# Nanobody variants against a PASTA domain-containing protein from Microbaculum marinum

Target sequence: MPIRSTGIVLATLAGVTIPMCNASAALAPEYDRARQFAAVAEDGDVAAALADHGLIDRIEWMEDLTYKVWSQNCFVLVTLAPVPPKDGMVGATDYDPAPGTVECE

Starting nanobody, numbered sequentially along the chain: DVQLVESGGGLVQPGGSLRLSCAASGDTSGILMIGWYRQAPGKQRELVATITAGGGTNYADSVKGRFTISRDNAKNTVYLQMNSLRPEDTAVYYCNAYKVVTPDVAEFYWGQGTLVTVSS

Computed backbone of the complex, before any changes:
Amino acid sequence: MPIRSTGIVLATLAGVTIPMCNASAALAPEYDRARQFAAVAEDGDVAAALADHGLIDRIEWMEDLTYKVWSQNCFVLVTLAPVPPKDGMVGATDYDPAPGTVECE
Amino acid sequence: DVQLVESGGGLVQPGGSLRLSCAASGDTSGILMIGWYRQAPGKQRELVATITAGGGTNYADSVKGRFTISRDNAKNTVYLQMNSLRPEDTAVYYCNAYKVVTPDVAEFYWGQGTLVTVSS
């Protein structure tokens, strides 16, 4: 039985005593969140969606694979589509951001 | 909270080189990535290069092999070495920092830009 969900929960609860060795499996959910933030931050389609409204100034995690990206008083919800490695290849999941409609407050 | 100051822009002939600097000051803890973007006249702002806190780099295809991003942690400064410059590289170059402020929120900080003009 793989312990993928246990690894996620353990990473959030294990802040008290974590070994100096940065074991990837125990911290995978938080590490993967950082990769998801980076994917959103680097994405050209997200930047283009907000280009007429100023510079991106904040990204908020809303729920799994869903981010709210702000430029001043306007935002776009961005969903991430996981892109699995090709058959026979090993590697971390990549993410393809998909920006939604811009909404301004 | 974080201030970014770009420098090193200017006028250069095709084939020349420039090095841009982005100095970060203020509360720089929690910065995970610093990047360079550019905006040419009449065009959208586009990503040029990024460097993460762990040292990973990423480049736009249009600059691969010509531009190099690097970091000096002691000075809180990121550099963009631009070689083999072309007229198409003419743009205002912006530094950007991505900082995690809570586990669920990242904030972006932008510099004011530095103009690079590549012309004979």

All structures and binding effects here are predicted by computation, not measured in a laboratory.

## A106->I

The starting nanobody has no reliably modelled position on the target, so its A106, in CDR3, has no known partners. What does a larger, branched side chain do here?

Prediction: The variant scores level with the parent sequence, which is kept. How the nanobody sits remains uncertain.

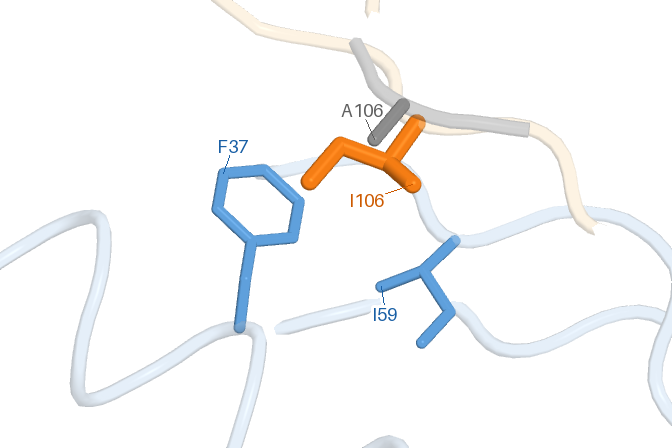
A106->I near target F37 and I59, with the old binder overlaid on the new pose; old side chains are gray, new ones orange and target residues blue. Only one of the repeated predictions is pictured each time, with dashes for its possible hydrogen bonds; the text goes by what most predictions agree on, which may be fewer bonds.

## P103->E

Binder P103, also in CDR3, likewise has no assignable contacts. What happens when flexible, charged glutamate replaces its rigid ring?

Prediction: Predicted binding hardly changes, and no dependable pose emerges. The proline stays.

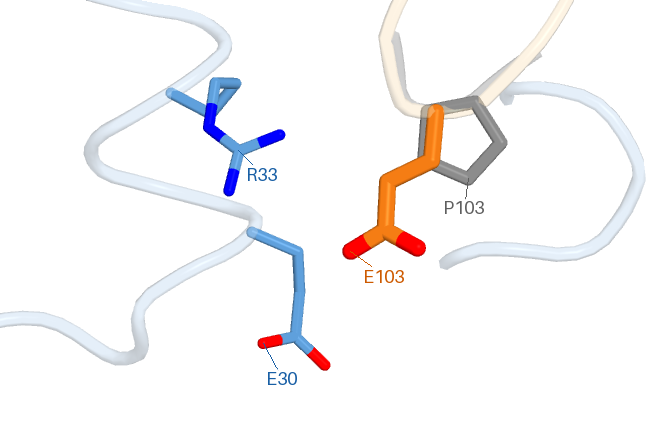
P103->E near target E30 and R33, with the old binder overlaid on the new pose.

## D104->N

The partners of binder D104 in CDR3 are also unknown. Does removing its charge while keeping its shape matter?

Prediction: The two sequences score alike, so D104 remains. With the placement still unresolved, this says little about the charge.

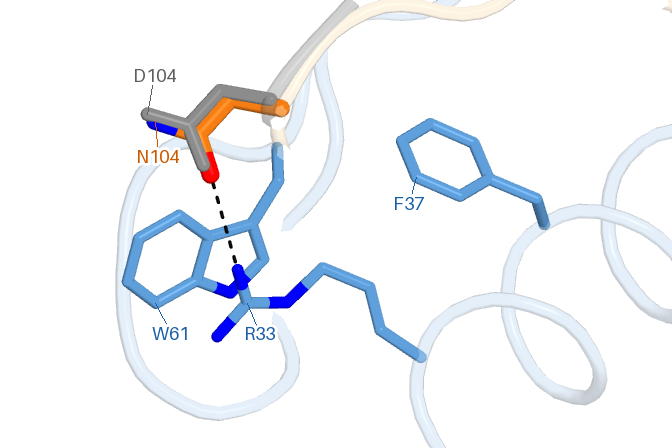
D104->N with target R33, F37 and W61.

## L32->V

Binder L32 lies in CDR1, with no established contacts. How does a shorter hydrophobic residue fare?

Prediction: Valine makes no appreciable difference and is not adopted. The model still cannot place the nanobody reliably.

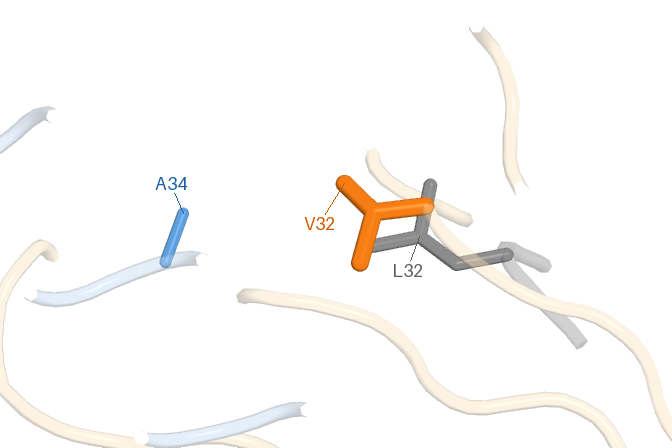
L32->V with target A34.

## Y98->M

Binder Y98, near the start of CDR3, has no defined partners either. What follows from exchanging its aromatic ring for methionine?

Prediction: Predicted binding is far stronger, and this variant becomes the parent sequence. The nanobody now takes a well-defined position, with M98 against F37 and A41 on a target helix. A slender, flexible side chain probably fits this nonpolar patch where a rigid ring cannot.

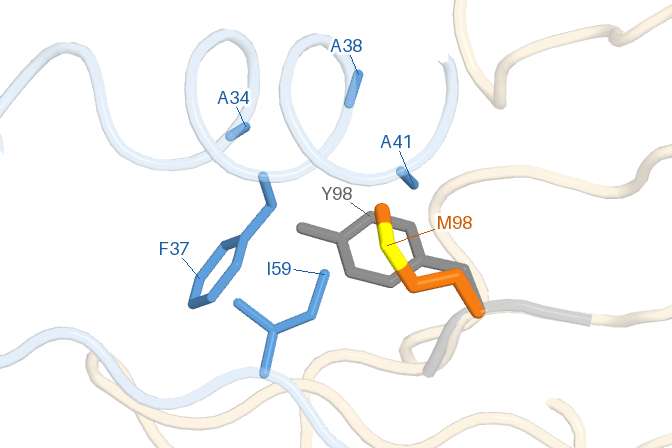
Y98->M with target A34, F37, A38, A41 and I59.

## V105->I

In CDR3, binder V105 rests against R58 on a target strand. Does one more carbon change anything?

Prediction: The variant scores about the same, and valine is retained. I105 meets the same R58, so the added carbon seems to find nothing new.

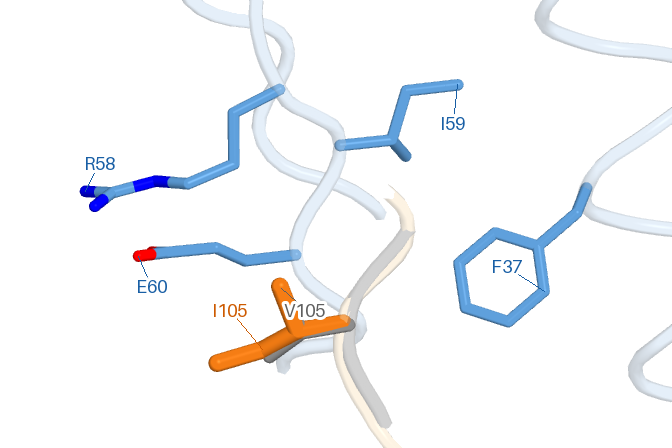
V105->I with target F37, R58, I59 and E60.

## M98->W

Binder M98 lies against target F37 and A41. How does tryptophan, with its larger hydrophobic surface, compare?

Prediction: It scores far below the parent sequence, so methionine stays. W98 touches target F37 and A38 but misses A41. Binder V105 reaches target E60, while binder L32 and T50 lose target A34 and E42, respectively. Together with the tyrosine result, this suggests that a bulky ring here keeps the nanobody from seating properly on the helix.

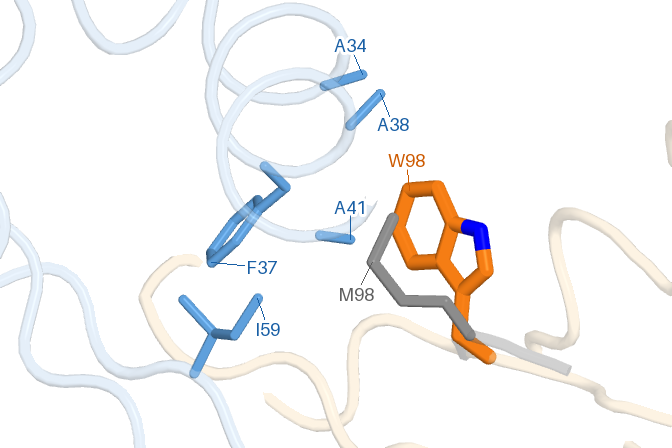
M98->W with target A34, F37, A38, A41 and I59.

## F108->S

Binder F108, in CDR3, contacts target A41, I56, D57 and I59, and forms a backbone-to-backbone hydrogen bond with D57. What if it shrinks to serine?

Prediction: Predicted binding is essentially unchanged, and F108 is kept. S108 touches only target D57 but preserves the backbone bond. Elsewhere, binder L32, Y37 and M98 gain contacts with target F37, L55 and I59, respectively, while binder Q44, L47 and T50 lose interactions. The backbone bond may matter more than the ring, or these changes may offset one another.

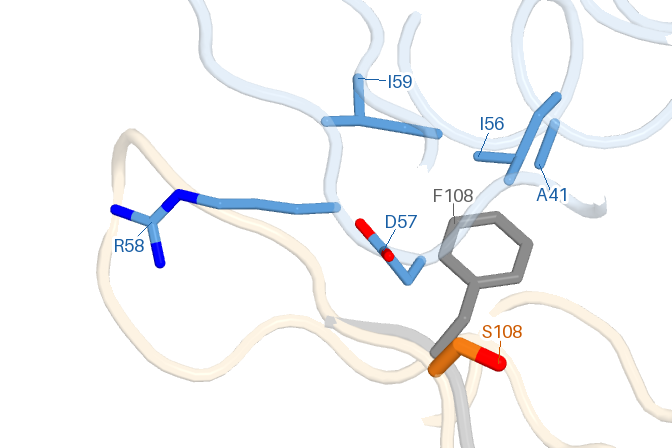
F108->S with target A41, I56, D57, R58 and I59.

## D104->N with M98 present

Binder D104 now forms a salt bridge with target R33, leans on target W61 and hydrogen-bonds to it backbone to backbone. What does neutral asparagine do in this setting?

Prediction: The variant ties with the parent sequence, which is retained. N104 hydrogen-bonds to target R33 and keeps both interactions with W61. A neutral polar group apparently serves about as well as the charge.

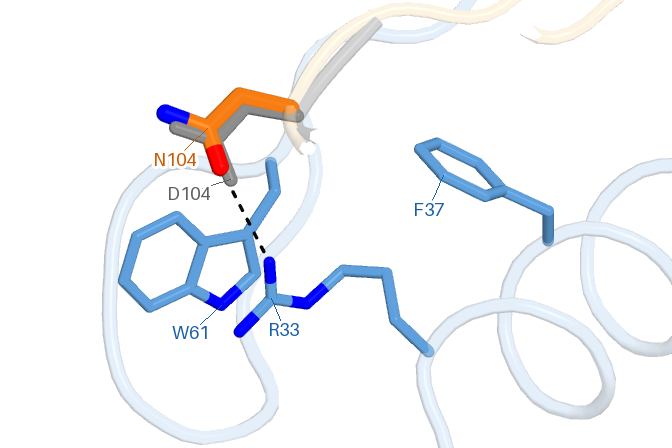
D104->N with target R33, F37 and W61.

## V105->P

Binder V105 touches target R58 and lies between D104 and F108, whose backbones pair with the target strand. What is the effect of proline here?

Prediction: Predicted binding is far weaker, and the substitution is discarded. The nanobody no longer has a reliable position. Proline restricts backbone angles and lacks an amide hydrogen, so it probably disrupts the extended shape CDR3 needs for strand pairing.

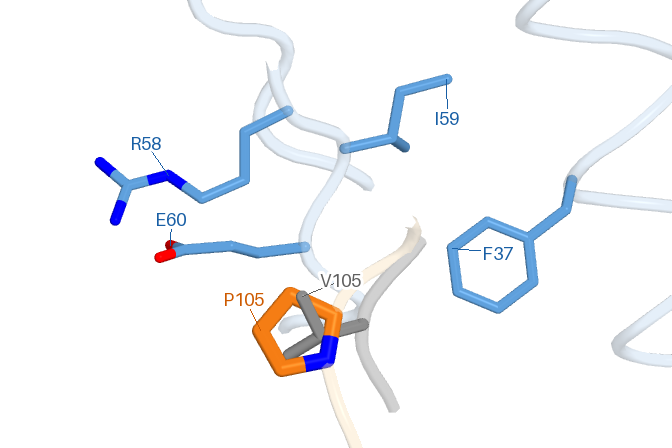
V105->P with target F37, R58, I59 and E60.

## F108->Q

Binder F108 spans target A41, I56, D57 and I59 and bonds to the D57 backbone. How does a long polar side chain perform?

Prediction: Glutamine scores on a par with phenylalanine, which stays. Q108 keeps target I56, D57 and the backbone bond. Binder Y37 and N58 add hydrogen bonds to the target's A41 backbone and E42, respectively, and binder M98 reaches target A38. As with serine, the ring appears dispensable while the backbone pairing holds.

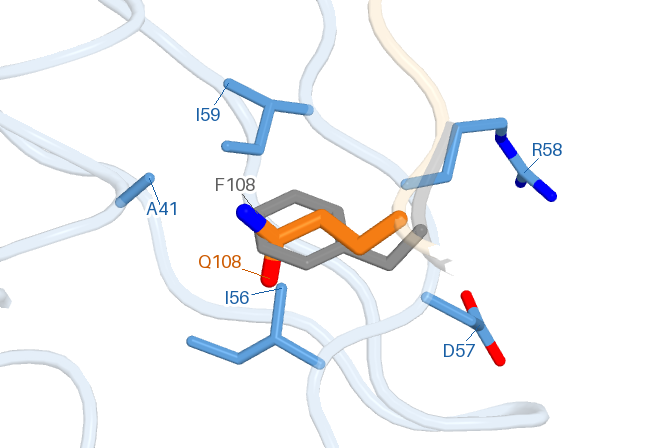
F108->Q with target A41, I56, D57, R58 and I59.

## M33->F

Binder M33, in CDR1, sits against E42 at the end of the target helix. What does an aromatic ring do there?

Prediction: The variant scores below the parent sequence and is dropped. F33 contacts target A38 and A41 in place of E42. These nonpolar partners look suitable, so the contacts alone do not explain the decline; the ring may be too bulky or rigid.

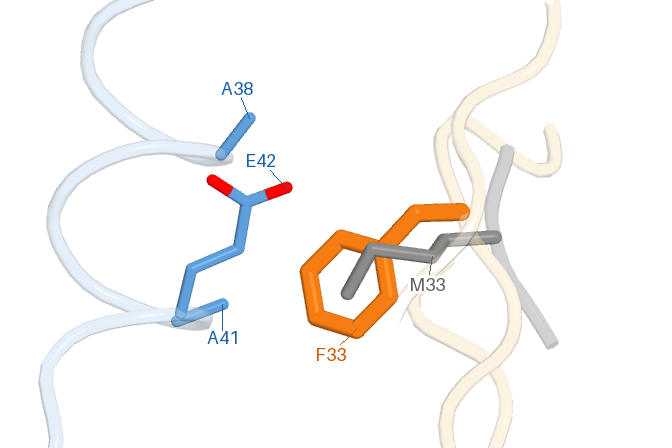
M33->F with target A38, A41 and E42.

## E107->L

Binder E107, in CDR3, only grazes target D57 and R58. What happens when leucine replaces this acid?

Prediction: Predicted binding is stronger, and L107 joins M98 in the parent sequence. Leucine settles against target R58. Binder M33 gains target A41, and framework residues Q44 and R45 hydrogen-bond to the backbones of target A48 and A51, respectively, although binder T50 loses its hydrogen bond to target E42. Removing a negative charge near target D57 may help, as may placing a nonpolar group beside the arginine's carbon chain.

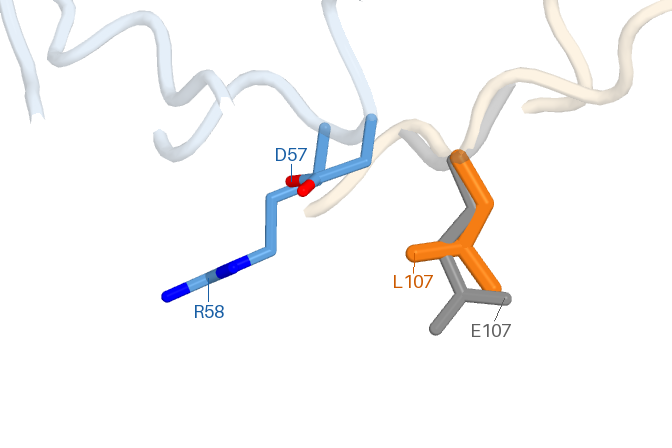
E107->L with target D57 and R58.

## V105->I with L107 present

Binder V105 now makes only glancing contact with target F37 and I59. How does isoleucine fare in this background?

Prediction: Again the score barely moves, and valine remains. I105 brushes the same residues just as lightly, suggesting that this side chain contributes little direct contact.

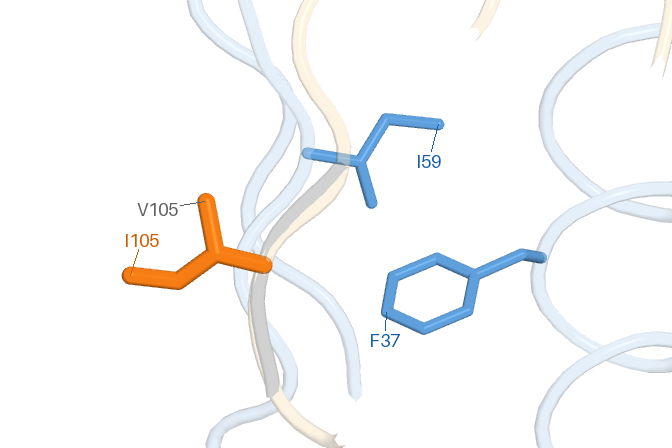
V105->I with target F37 and I59.

## L107->I

Binder L107 rests on target R58. Does it matter if the side chain branches closer to the backbone?

Prediction: The isomers score about equally, and leucine is kept. I107 only skims target D57 and R58. Since the looser contact costs nothing evident, the earlier gain may owe more to removing glutamate than to a precise fit against R58.

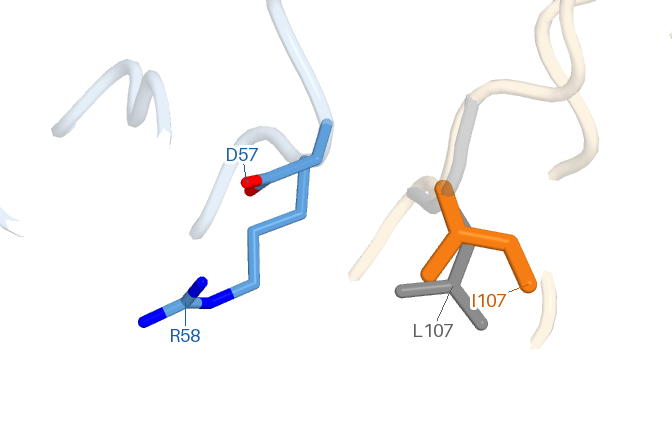
L107->I with target D57 and R58.

## M33->L

Binder M33 now touches target A38, A41 and E42. What does leucine do in its place?

Prediction: Predicted binding holds steady, and M33 stays. L33 keeps target A38 and A41 but loses E42, and binder V100 loses target F37. Leucine has the same partners that phenylalanine had in the earlier parent sequence, without the penalty, which points to ring size or shape as the likely difficulty.

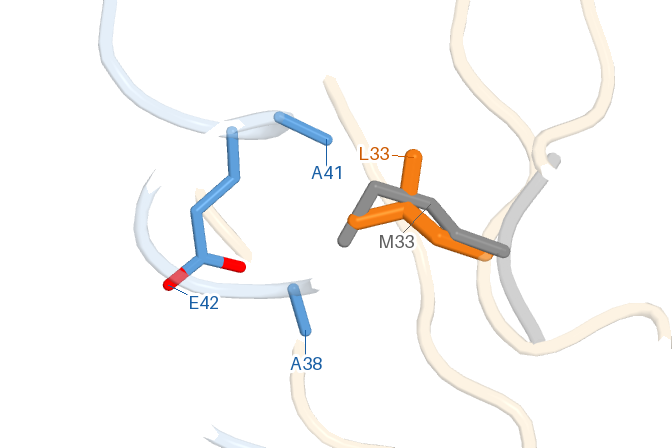
M33->L with target A38, A41 and E42.

## T50->Y

Binder T50, in CDR2, lies against target E42. What comes of carrying its hydroxyl on a long aromatic side chain instead?

Prediction: Predicted binding is weaker, so threonine is retained. Y50 touches and hydrogen-bonds to target E42, and binder Y37 bonds to the backbone of target A41. However, binder M33 loses target E42, and binder Q44 and R45 lose their bonds to target A48 and A51. The ring may crowd this end of the helix at a cost the new bonds do not repay.

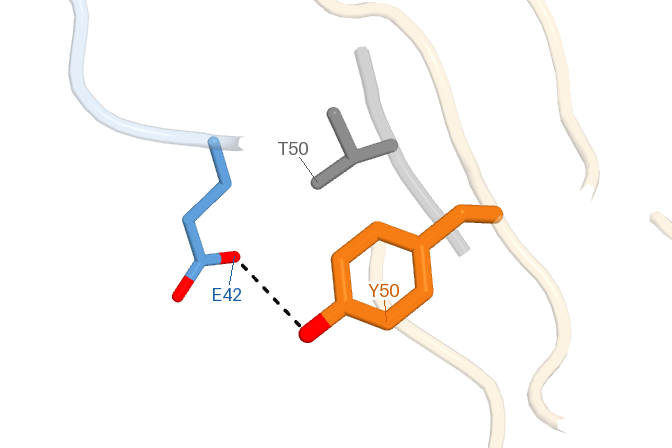
T50->Y with target E42.

## F108->L

Binder F108 now contacts target A41 and the stretch from I56 to I59, with its backbone bonded to D57. How does a smaller hydrophobic residue compare?

Prediction: The variant scores neither clearly above nor below the parent sequence, and F108 remains. The pose shifts, but L108 keeps target I56, D57, I59 and the backbone bond. Binder Y37 and T50 gain hydrogen bonds and M98 reaches target A38, while binder M33 loses target A41 and the Q44 and R45 bonds to target A48 and A51 disappear. Those framework bonds therefore seem replaceable, and their loss alone is unlikely to explain the T50->Y result.

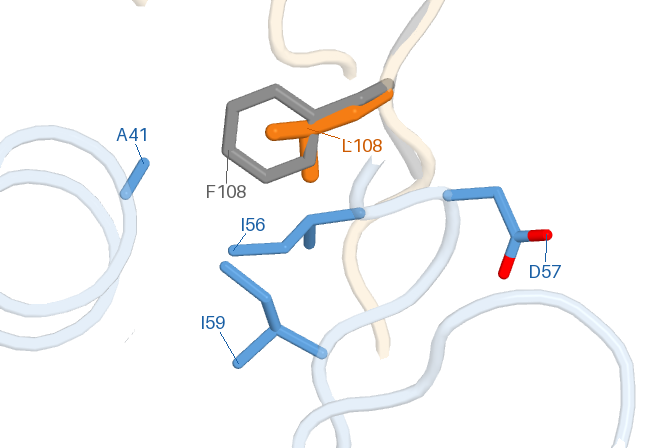
F108->L near target A41, I56, D57 and I59, with the old binder overlaid on the new pose.

## What the target favors

The best design carries Y98->M and E107->L, scores far above the starting nanobody and has a confidently modelled interface.

Its sequence: DVQLVESGGGLVQPGGSLRLSCAASGDTSGILMIGWYRQAPGKQRELVATITAGGGTNYADSVKGRFTISRDNAKNTVYLQMNSLRPEDTAVYYCNAMKVVTPDVALFYWGQGTLVTVSS

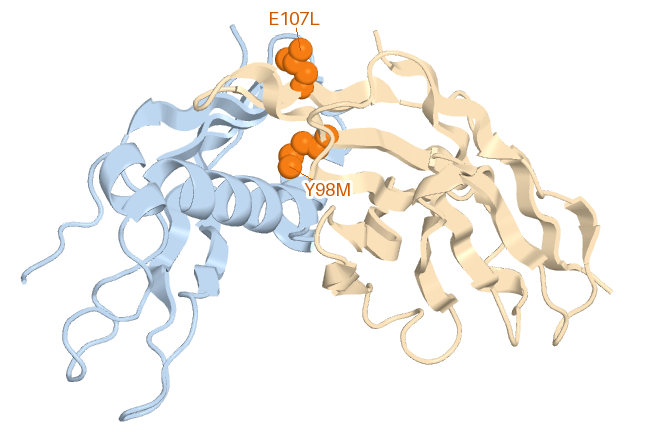
The whole final complex, with the target pale blue, the binder pale orange and side chains that differ from the start shown as orange spheres.

The predictions favor a binder that covers the target's helical patch around F37 and A41 while pairing with the neighboring strand. On the helix, binder position 98 matters most and favors flexible, nonpolar methionine. Position 33 accepts methionine or leucine, and position 50 favors compact threonine beside target E42. Binder L32 and V100 add contacts with target A34 and F37.

Along the strand, the backbones of binder residues 104, 106 and 108 hydrogen-bond to target W61, I59 and D57, respectively. Side chains here have more freedom: 104 can be aspartate or asparagine facing target R33, 105 can be valine or isoleucine, and 108 tolerates phenylalanine, leucine, glutamine or serine. Position 107 favors an uncharged aliphatic residue. Binder framework residues R45 and W110 extend the interface over target L55, though neither is varied here.

The predictions argue against aromatic rings at binder positions 98, 33 and 50, proline at 105 and glutamate at 107.